Researcher: How does the starting design sit on its target? It is an 84-residue minibinder against a bacterial cupin type-2 domain-containing protein.

Target: MNTKRLTVGKAETHKKGWGEELWIINNDKYCGKLLKFNKGASFSDHYHINKDEAWYVLEGTLELRYYDLANADRLTKVLKKGDVVHIPSSTPHQLVALEASTVIEVSTPHEESDSYRIGKGDSQKK

Starting binder: MPYRIHGFQATDEGPRRVLLYVAENRREAERLQKEYLRELRRRGSSWLVLIQPDPDAVPGEPTDAEEARRELGGFAVEIVRRRR

This is the structural model for those sequences.
Amino acid sequence: MNTKRLTVGKAETHKKGWGEELWIINNDKYCGKLLKFNKGASFSDHYHINKDEAWYVLEGTLELRYYDLANADRLTKVLKKGDVVHIPSSTPHQLVALEASTVIEVSTPHEESDSYRIGKGDSQKK
Amino acid sequence: MPYRIHGFQATDEGPRRVLLYVAENRREAERLQKEYLRELRRRGSSWLVLIQPDPDAVPGEPTDAEEARRELGGFAVEIVRRRR
């Protein structure tokens, strides 16, 4: 979309196996989404080579899974309403919703080809 | 400040870690991290590449640069030698 005029519309809904995404905007400057998780659902552990993103937990409780920078240990942290996570590009991450949850995501532009699933199938161990 | 750039691979016996390079600053570390990841993805590798600040690290190739060649392949050494 050309952004030279103010527009009013509805968010795009993108269904996922773990829930859905509501896309607020995705242009060549920035992207904003709501991530809505079903209880117990998760997306795959993955990283983006280009995308830099941040999350704000709007509702629910989630487990963030990531790696210790010094020793590659798998770490977890429970996220609750109000928590923020900054995820630089090339940083592996995964969320598991411990209850139905909504996360606001802001980022640099989203490209479908810029998502690289980590091949050991961590998402398949549920 | 210097940044260590590590390859990491999960194994049944725990994580395997290989020092690939020490960048002079964060911008160089991020650029190299992306280059390593692109090559690893092109090759179908499961290796991850993580960066960590370390003010005491000495920039440049690690003492055992051949470990990177053995574990990841020749491209891991060539990436940093072609640009220097």
């Amino acid at each position: 979309m050309n952004t030279k005029r103010l527009t009013v519309g509805k968010a795009e809904t993108h269904k996922k196996g773990w829930g859905e995404e509501l896309w607020i905007i995705n242009n060549d400057k920035y992207c904003g989404k709501l991530l809505k998780f079903n209880k117990g659902a998760s997306f795959s552990d993955h990283y983006h080579i280009n995308k830099d993103e941040a999350w704000y937990v709007l509702e629910g409780t989630l487990e963030l899974r990531y790696y210790d920078l010094a020793n590659a240990d798998r770490l977890t942290k429970v996220l609750k309403k109000g928590d923020v996570v900054h995820i630089p590009s090339s940083t592996p991450h995964q969320l598991v919703a411990l209850e139905a949850s909504t996360v606001i995501e802001v980022s640099t532009p989203h490209e479908e080809s810029d998502s690289y699933r980590i091949g050991k199938g961590d998402s398949q161990k549920k | 400040m210097p940044y260590r750039i590590h390859g990491f691979q999960a194994t049944d016996e725990g994580p395997r870690r290989v020092l690939l390079y020490v960048a002079e600053n964060r911008r160089e570390a991020e650029r190299l991290q992306k280059e390593y990841l692109r090559e690893l993805r092109r090759r179908g590798s499961s290796w991850l590449v993580l960066i960590q600040p370390d003010p005491d690290a000495v920039p440049g190739e690690p003492t055992d640069a051949e470990e990177a060649r053995r574990e990841l392949g020749g491209f891991a050494v060539e990436i940093v030698r072609r640009r220097r």

Modeller: The structures and binding outcomes here are all computed, with no experimental measurement behind them. The binder's first helix lies against target Tyr47, Ile49, Ser90 and Tyr116. Its strands reach target Tyr67, Pro92, Ile118 and the stretch from Leu69 to Ala72. Hydrogen bonds join binder Arg17, Gln33 and Arg38 to target Ala70, Ser90 and Asn50, respectively.

Researcher: What happens if the binder takes Phe8 to Val, Lys34 to Ser and Leu37 to Lys?

Modeller: Predicted binding is much weaker. Phe8 rests against target Asn71 and Ala72, while Lys34 and Leu37 both meet target Ile49. The replacements plausibly remove nonpolar contact, but the variant cannot be placed reliably, so the cause is uncertain.

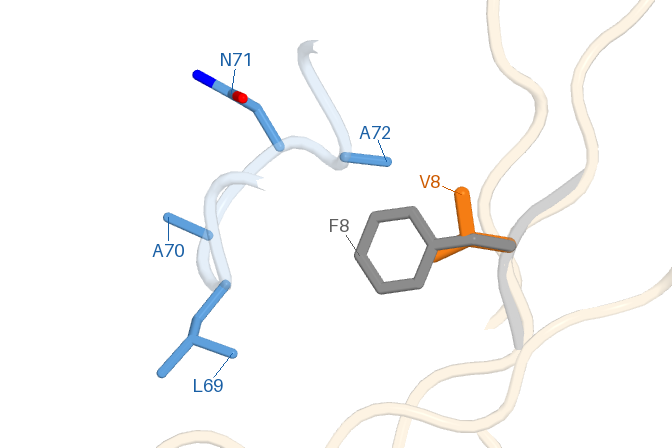
Phe8 to Val overlaid on the earlier pose near target Asn71 and Ala72, with the old side chain gray, the new one orange and target residues blue. Each close-up shows one of several predicted models, with close polar atoms joined by dashes; the text counts only contacts that most of the models share.

Researcher: And Pro15 to Leu with Arg41 to Lys?

Modeller: Binding is predicted to be weaker, with no dependable pose. Pro15 only grazes the target, whereas Arg41 lies against target Tyr47 and Tyr116. Lysine keeps the charge but lacks arginine's flat tip, which may suit those rings.

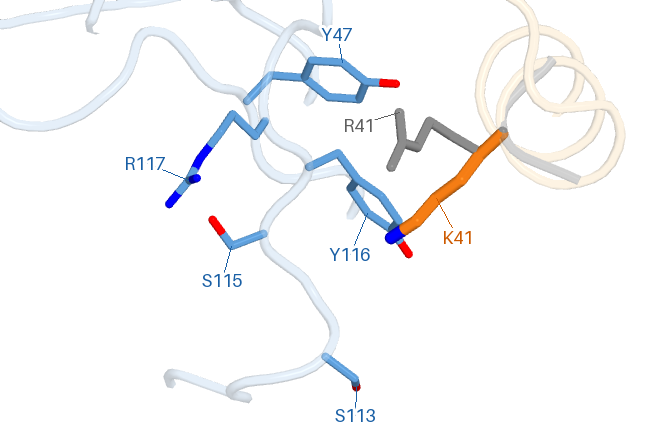
Arg41 to Lys overlaid on the earlier pose near target Tyr47 and Tyr116.

Researcher: What about Pro15 to Ser, Arg41 to Leu and Gln52 to Met?

Modeller: This design is also weaker in predicted binding. It replaces the arginine beside the target's tyrosines and the glutamine against target Leu69 and Ala70. Its placement is uncertain, and no single replacement can be blamed.

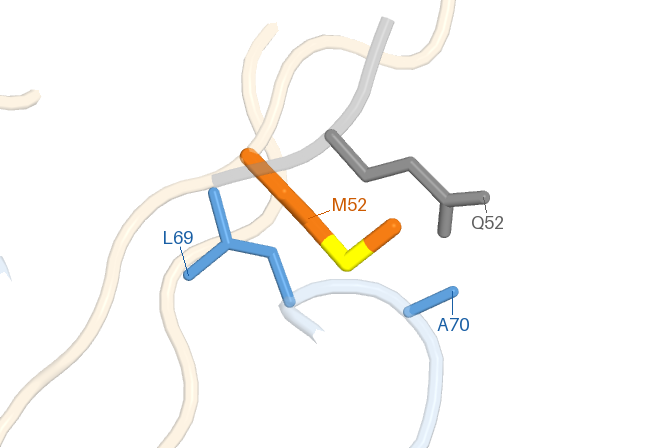
Gln52 to Met beside target Leu69 and Ala70.

Researcher: How does Gly14 to Arg with Gln52 to Phe fare?

Modeller: Predicted binding weakens. Gly14 sits in a loop without lasting target contact. Phenylalanine would seem to suit the nonpolar target Leu69 and Ala70, but no trustworthy pose emerges.

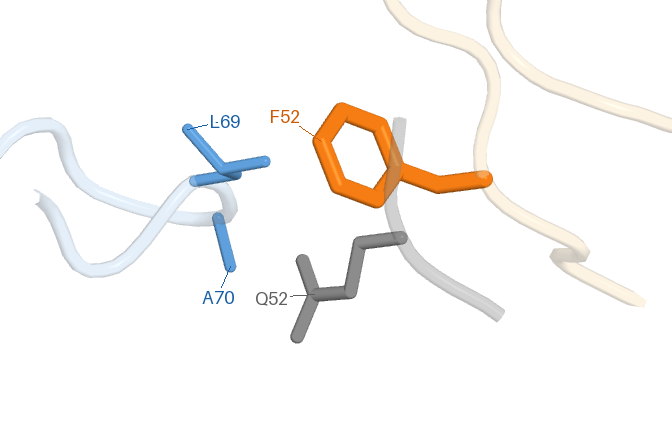
Gln52 to Phe beside target Leu69 and Ala70.

Researcher: And Gln52 to Phe alone?

Modeller: Predicted binding is weaker again, and the pose unresolved. In the starting design, this replacement is unfavorable even without the loop arginine. Perhaps the rigid ring fits less readily than a flexible glutamine.

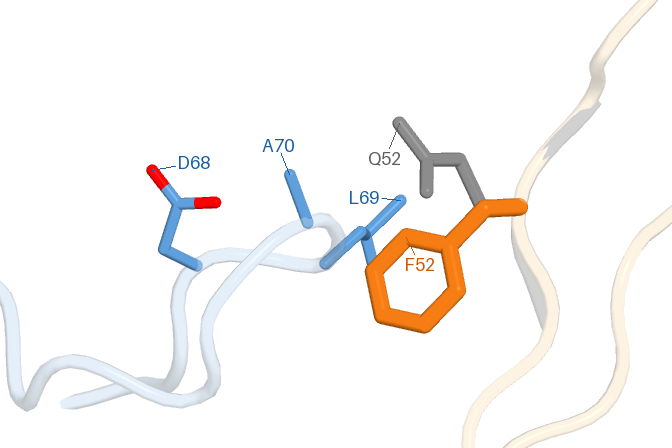
Gln52 to Phe overlaid on the earlier pose near target Asp68, Leu69 and Ala70.

Researcher: What does Lys34 to Phe do?

Modeller: It makes predicted binding weaker. Lysine can lay its carbon chain against target Ile49 while leaving its charge in water. A ring may not suit that spot, though there is no reliable pose to check.

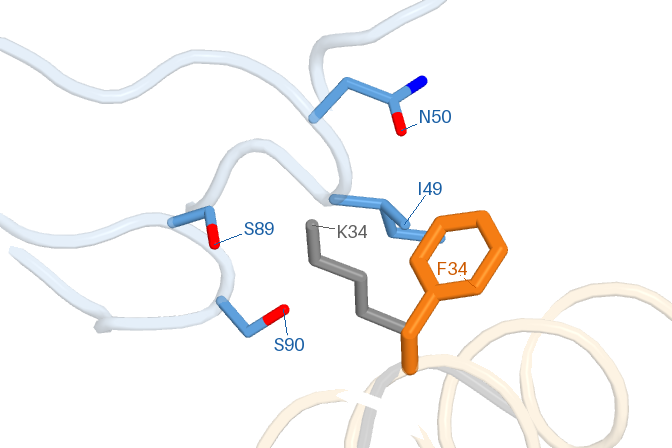
Lys34 to Phe overlaid on the earlier pose near target Ile49 and Asn50.

Researcher: Take Phe8 to Leu, Arg41 to Ile and Leu50 to Glu together.

Modeller: Much weaker binding is predicted, with no settled placement. Leu50 contacts target Pro92, and a charge there could be costly to bury. Phe8 and Arg41 also touch the target, so their loss may contribute.

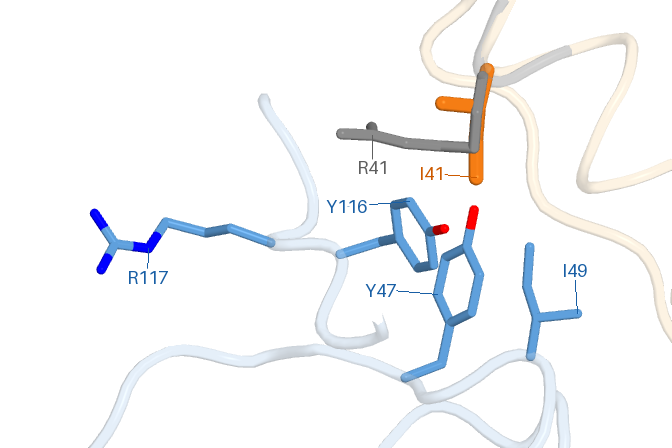
Arg41 to Ile overlaid on the earlier pose near target Tyr47 and Tyr116.

Researcher: What about Gln33 to Thr with Leu37 to Phe?

Modeller: The prediction is weaker binding. Gln33 hydrogen-bonds to the backbone of target Ser90, which threonine may be too short to reach. Phenylalanine could crowd Leu37's place among target Tyr47, Ile49 and Ser90. With the pose in doubt, both remain guesses.

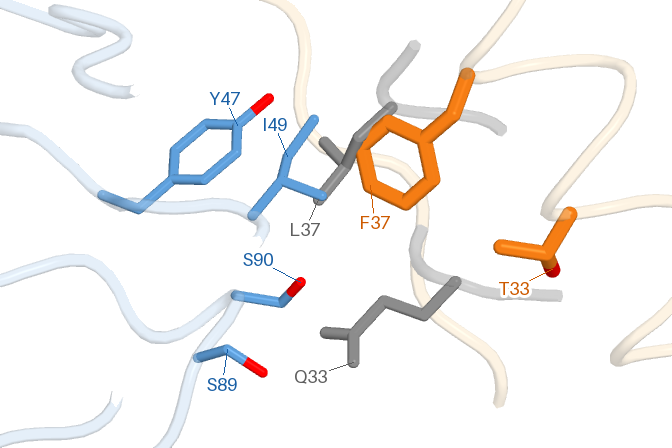
Leu37 to Phe and Gln33 to Thr near target Tyr47, Ile49 and Ser90.

Researcher: And Pro15 to Ala, Leu48 to Asp and Gln52 to Phe?

Modeller: Predicted binding is much stronger, and this becomes the incumbent, the design that further replacements build on. The pose shifts. Ala15 contacts target Tyr67 and forms a backbone hydrogen bond with target Ala72; unlike proline, it has a backbone NH to offer. Leu48 lay among target Tyr47, Tyr67, Pro92 and Ile118, whereas Asp48 hydrogen-bonds to Tyr47 and the backbone of Gly119. Phe52 retains the contacts with target Leu69 and Ala70.

Elsewhere, binder Phe8 leaves target Ala72 and gains Ile118, and binder Ala10 pairs backbones with target Gly119. Since Phe52 alone is unfavorable, the gain presumably needs one or both of its companions.

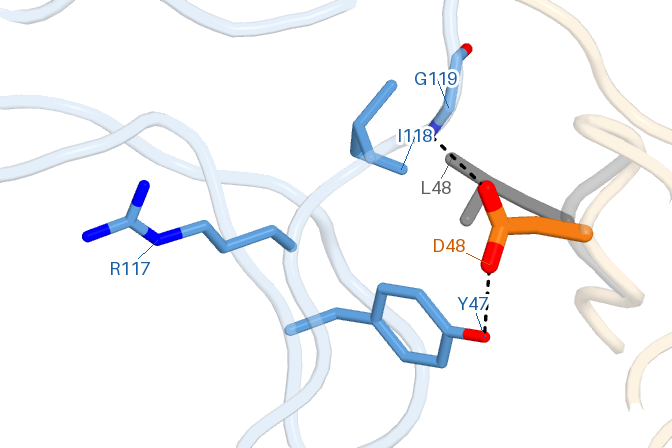
Leu48 to Asp near target Tyr47, Ile118 and Gly119, with the old binder overlaid on the new pose.

Researcher: What does Gln33 to Tyr do to this incumbent?

Modeller: It leaves predicted binding much weaker. Gln33 now touches target Ile49 and hydrogen-bonds to Ser90. Tyrosine bonds to target Tyr47 instead and reaches Tyr116. Meanwhile, binder Ala10 and Arg17 lose their hydrogen bonds to target Gly119 and Ala70, suggesting that the local gains cost more elsewhere.

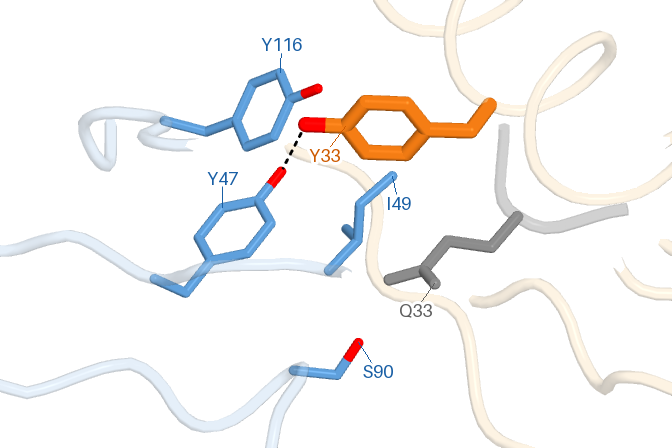
Gln33 to Tyr among target Tyr47, Ile49, Ser90 and Tyr116.

Researcher: How about Phe8 to Leu with Ala10 to Val?

Modeller: Binding comes out much weaker in the prediction, without a credible pose. Phe8 spans target Tyr67, Leu69 and Ile118, and Ala10 makes backbone hydrogen bonds with target Gly119 and Gly121. Either replacement could disturb this strand's fit.

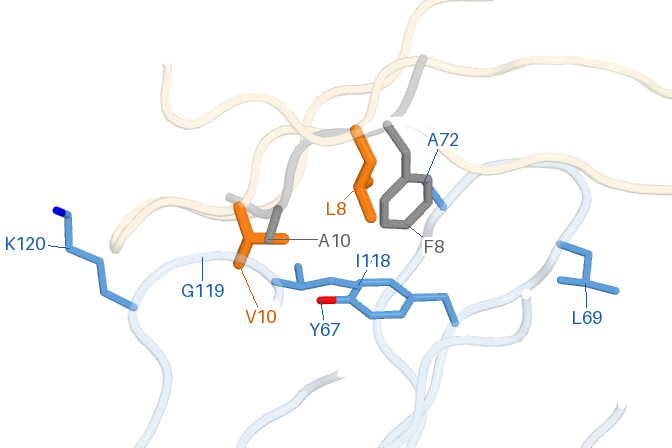
Ala10 to Val and Phe8 to Leu near target Tyr67, Leu69, Ile118 and Gly119.

Researcher: And Phe8 to Met, Leu37 to Glu and Val49 to Leu?

Modeller: Predicted binding is much weaker here too. The design gives up the Phe8 ring and replaces a contact with target Ile49 by a charged group, while Val49 hardly meets the target. The pose is too uncertain to separate these effects.

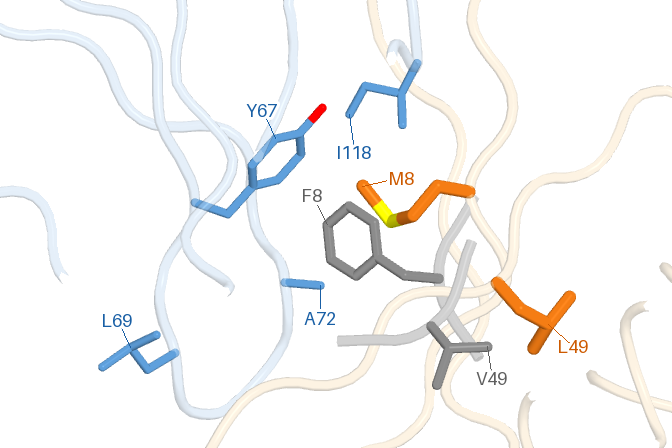
Phe8 to Met and Val49 to Leu, with target Tyr67, Leu69 and Ile118.

Researcher: What of Ala10 to Ser, Gly14 to Arg and Gln33 to Tyr?

Modeller: They give much weaker predicted binding and no firm placement. Tyr33 is harmful alone and could account for it. That leaves little to conclude about serine beside target Gly119, or arginine where glycine skims target Arg74.

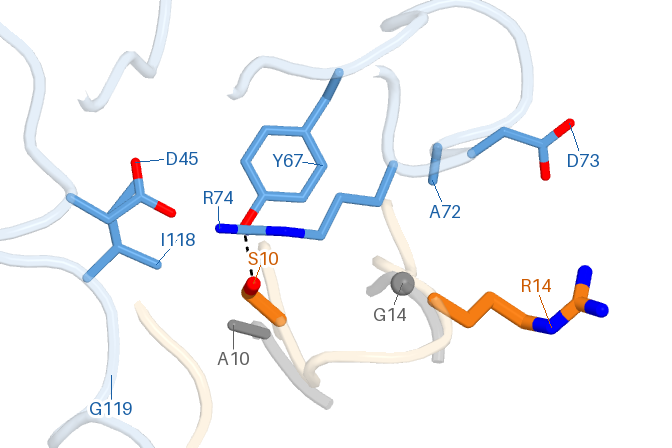
Ala10 to Ser and Gly14 to Arg near target Arg74, Ile118 and Gly119.

Researcher: Consider Phe8 to Lys, Gln9 to Arg and Ser46 to Ala.

Modeller: Predicted binding becomes much weaker, and the pose is undetermined. Lysine brings charge to Phe8's hydrophobic patch. Arginine could repel target Lys120, which Gln9 touches, and alanine cannot make Ser46's side-chain hydrogen bond to that lysine's backbone. Any of these might matter.

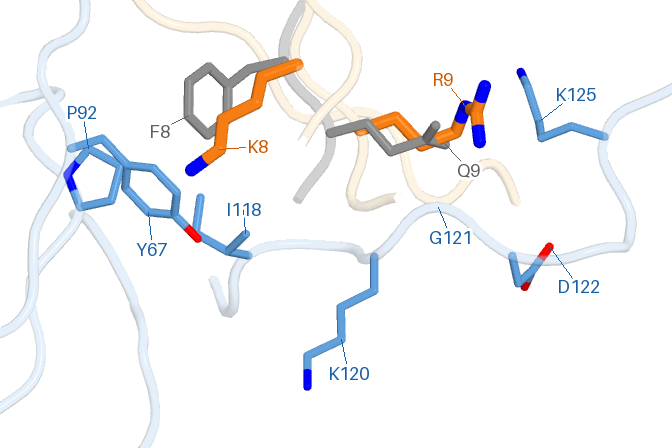
Phe8 to Lys and Gln9 to Arg overlaid on the earlier pose near target Tyr67, Ile118 and Lys120.

Researcher: What happens with Leu37 to Asn?

Modeller: Much stronger binding is predicted, making this the incumbent. Leucine rests against target Ile49, while asparagine only brushes Ile49 and Tyr47. Elsewhere, binder His6 gains a hydrogen bond to the backbone of target Leu69 and contact with Ala70. The local contacts don't explain the gain; easing the helix contact may let the strands seat better.

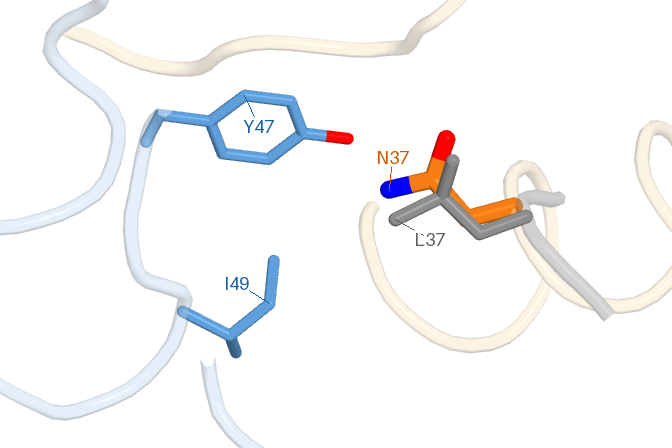
Leu37 to Asn beside target Tyr47 and Ile49.

Researcher: And Ala15 to Val with Arg17 to Met?

Modeller: Predicted binding turns much weaker. Val15 still touches target Tyr67 and Ala72 but loses the backbone bond to Ala72. Met17 meets target Leu69 and Ala72 without arginine's hydrogen bond to the Ala70 backbone. The pose shifts and binder His6 loses its new contacts. Nonpolar contact seems a poor substitute for these bonds.

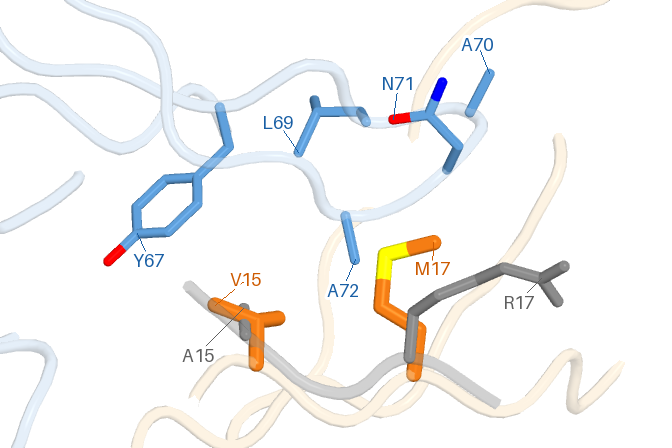
Arg17 to Met and Ala15 to Val near target Tyr67, Leu69, Ala70 and Ala72.

Researcher: How does Ala10 to Val with Glu30 to Gln fare?

Modeller: Predicted binding is stronger, and both carry forward into the incumbent. Val10 trades alanine's backbone bonds for packing against target Ile118 and Gly119, and binder Asp48 loses its Gly119 bond. Glu30 had no persistent contact, but Gln30, whose amide can donate as well as accept, hydrogen-bonds to target Asn50 and the Ile49 backbone. Neither replacement is isolated. Valine's acceptance here points toward Leu8 in their earlier pairing, though the background differs.

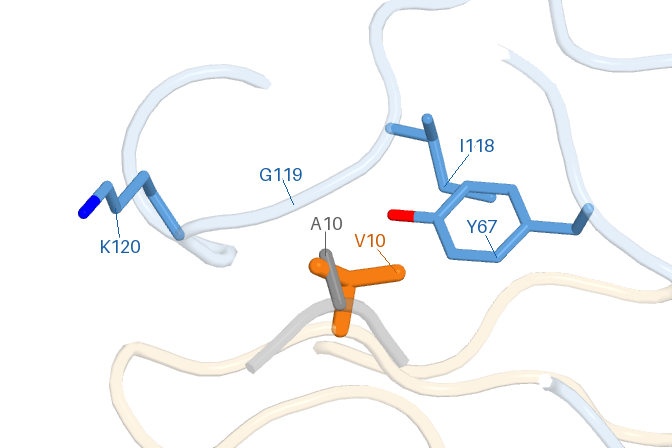
Ala10 to Val beside target Tyr67, Ile118 and Gly119.

Researcher: What about Ala15 to Gly, Arg26 to Gln and Val49 to Leu?

Modeller: The design has weaker predicted binding. Gly15 makes the backbone bond to target Ala72 but loses alanine's contact with Tyr67. Gln26 drops arginine's hydrogen bond to target Ser89, and position 49 stays marginal. Binder Phe8 also loses target Leu69. New helix contacts with target Asn50, Tyr47 and Tyr116 apparently fail to compensate.

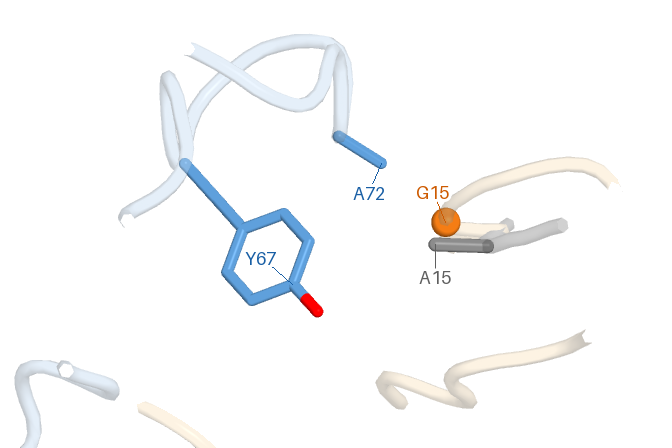
Ala15 to Gly beside target Tyr67 and Ala72.

Researcher: And Val10 to Ile?

Modeller: Predicted binding is essentially unchanged, so valine stays. Isoleucine keeps the contacts with target Ile118 and Gly119 and adds Tyr67, to no clear benefit.

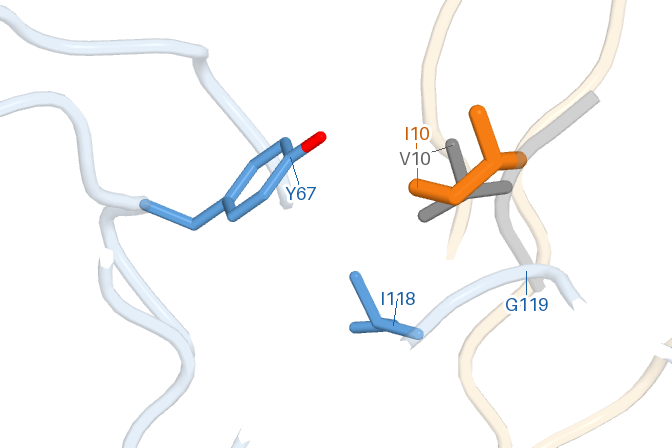
Val10 to Ile beside target Tyr67, Ile118 and Gly119.

Researcher: Which design is best overall?

Modeller: The incumbent carrying Val10, Ala15, Gln30, Asn37, Asp48 and Phe52. Its predicted binding is much stronger than at the start, and its interface is modelled with confidence.

Final binder: MPYRIHGFQVTDEGARRVLLYVAENRREAQRLQKEYNRELRRRGSSWDVLIFPDPDAVPGEPTDAEEARRELGGFAVEIVRRRR

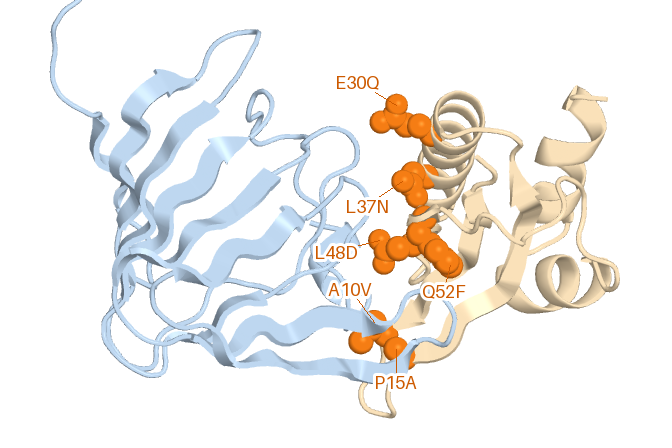
The final complex, with the target pale blue, the binder pale orange and side chains that differ from the start as orange spheres.

Researcher: What does this target want from a binder?

Modeller: The predictions favor nonpolar strand residues over target Tyr67, Leu69, Ile118 and Pro92. That means an aromatic Phe8, valine or isoleucine at 10, a small Ala15, and Leu50, with Phe52 against target Leu69 and Ala70 only in the shifted pose.

Around these, they favor hydrogen-bonding side chains. Binder His6 and Arg17 engage the backbone of target Leu69 and Ala70, and Asp48 engages target Tyr47. On the helix, Arg26 and Gln33 reach target Ser89 and Ser90, Gln30 reaches target Ile49 and Asn50, and position 37 does better with a small, neutral asparagine than with leucine.

The predictions argue against aromatic rings at binder positions 33 and 34, and against trading hydrogen bonds for nonpolar contact at 15 and 17. Every design replacing Phe8 has much weaker predicted binding, although always alongside other replacements, so keeping that ring is the cautious choice.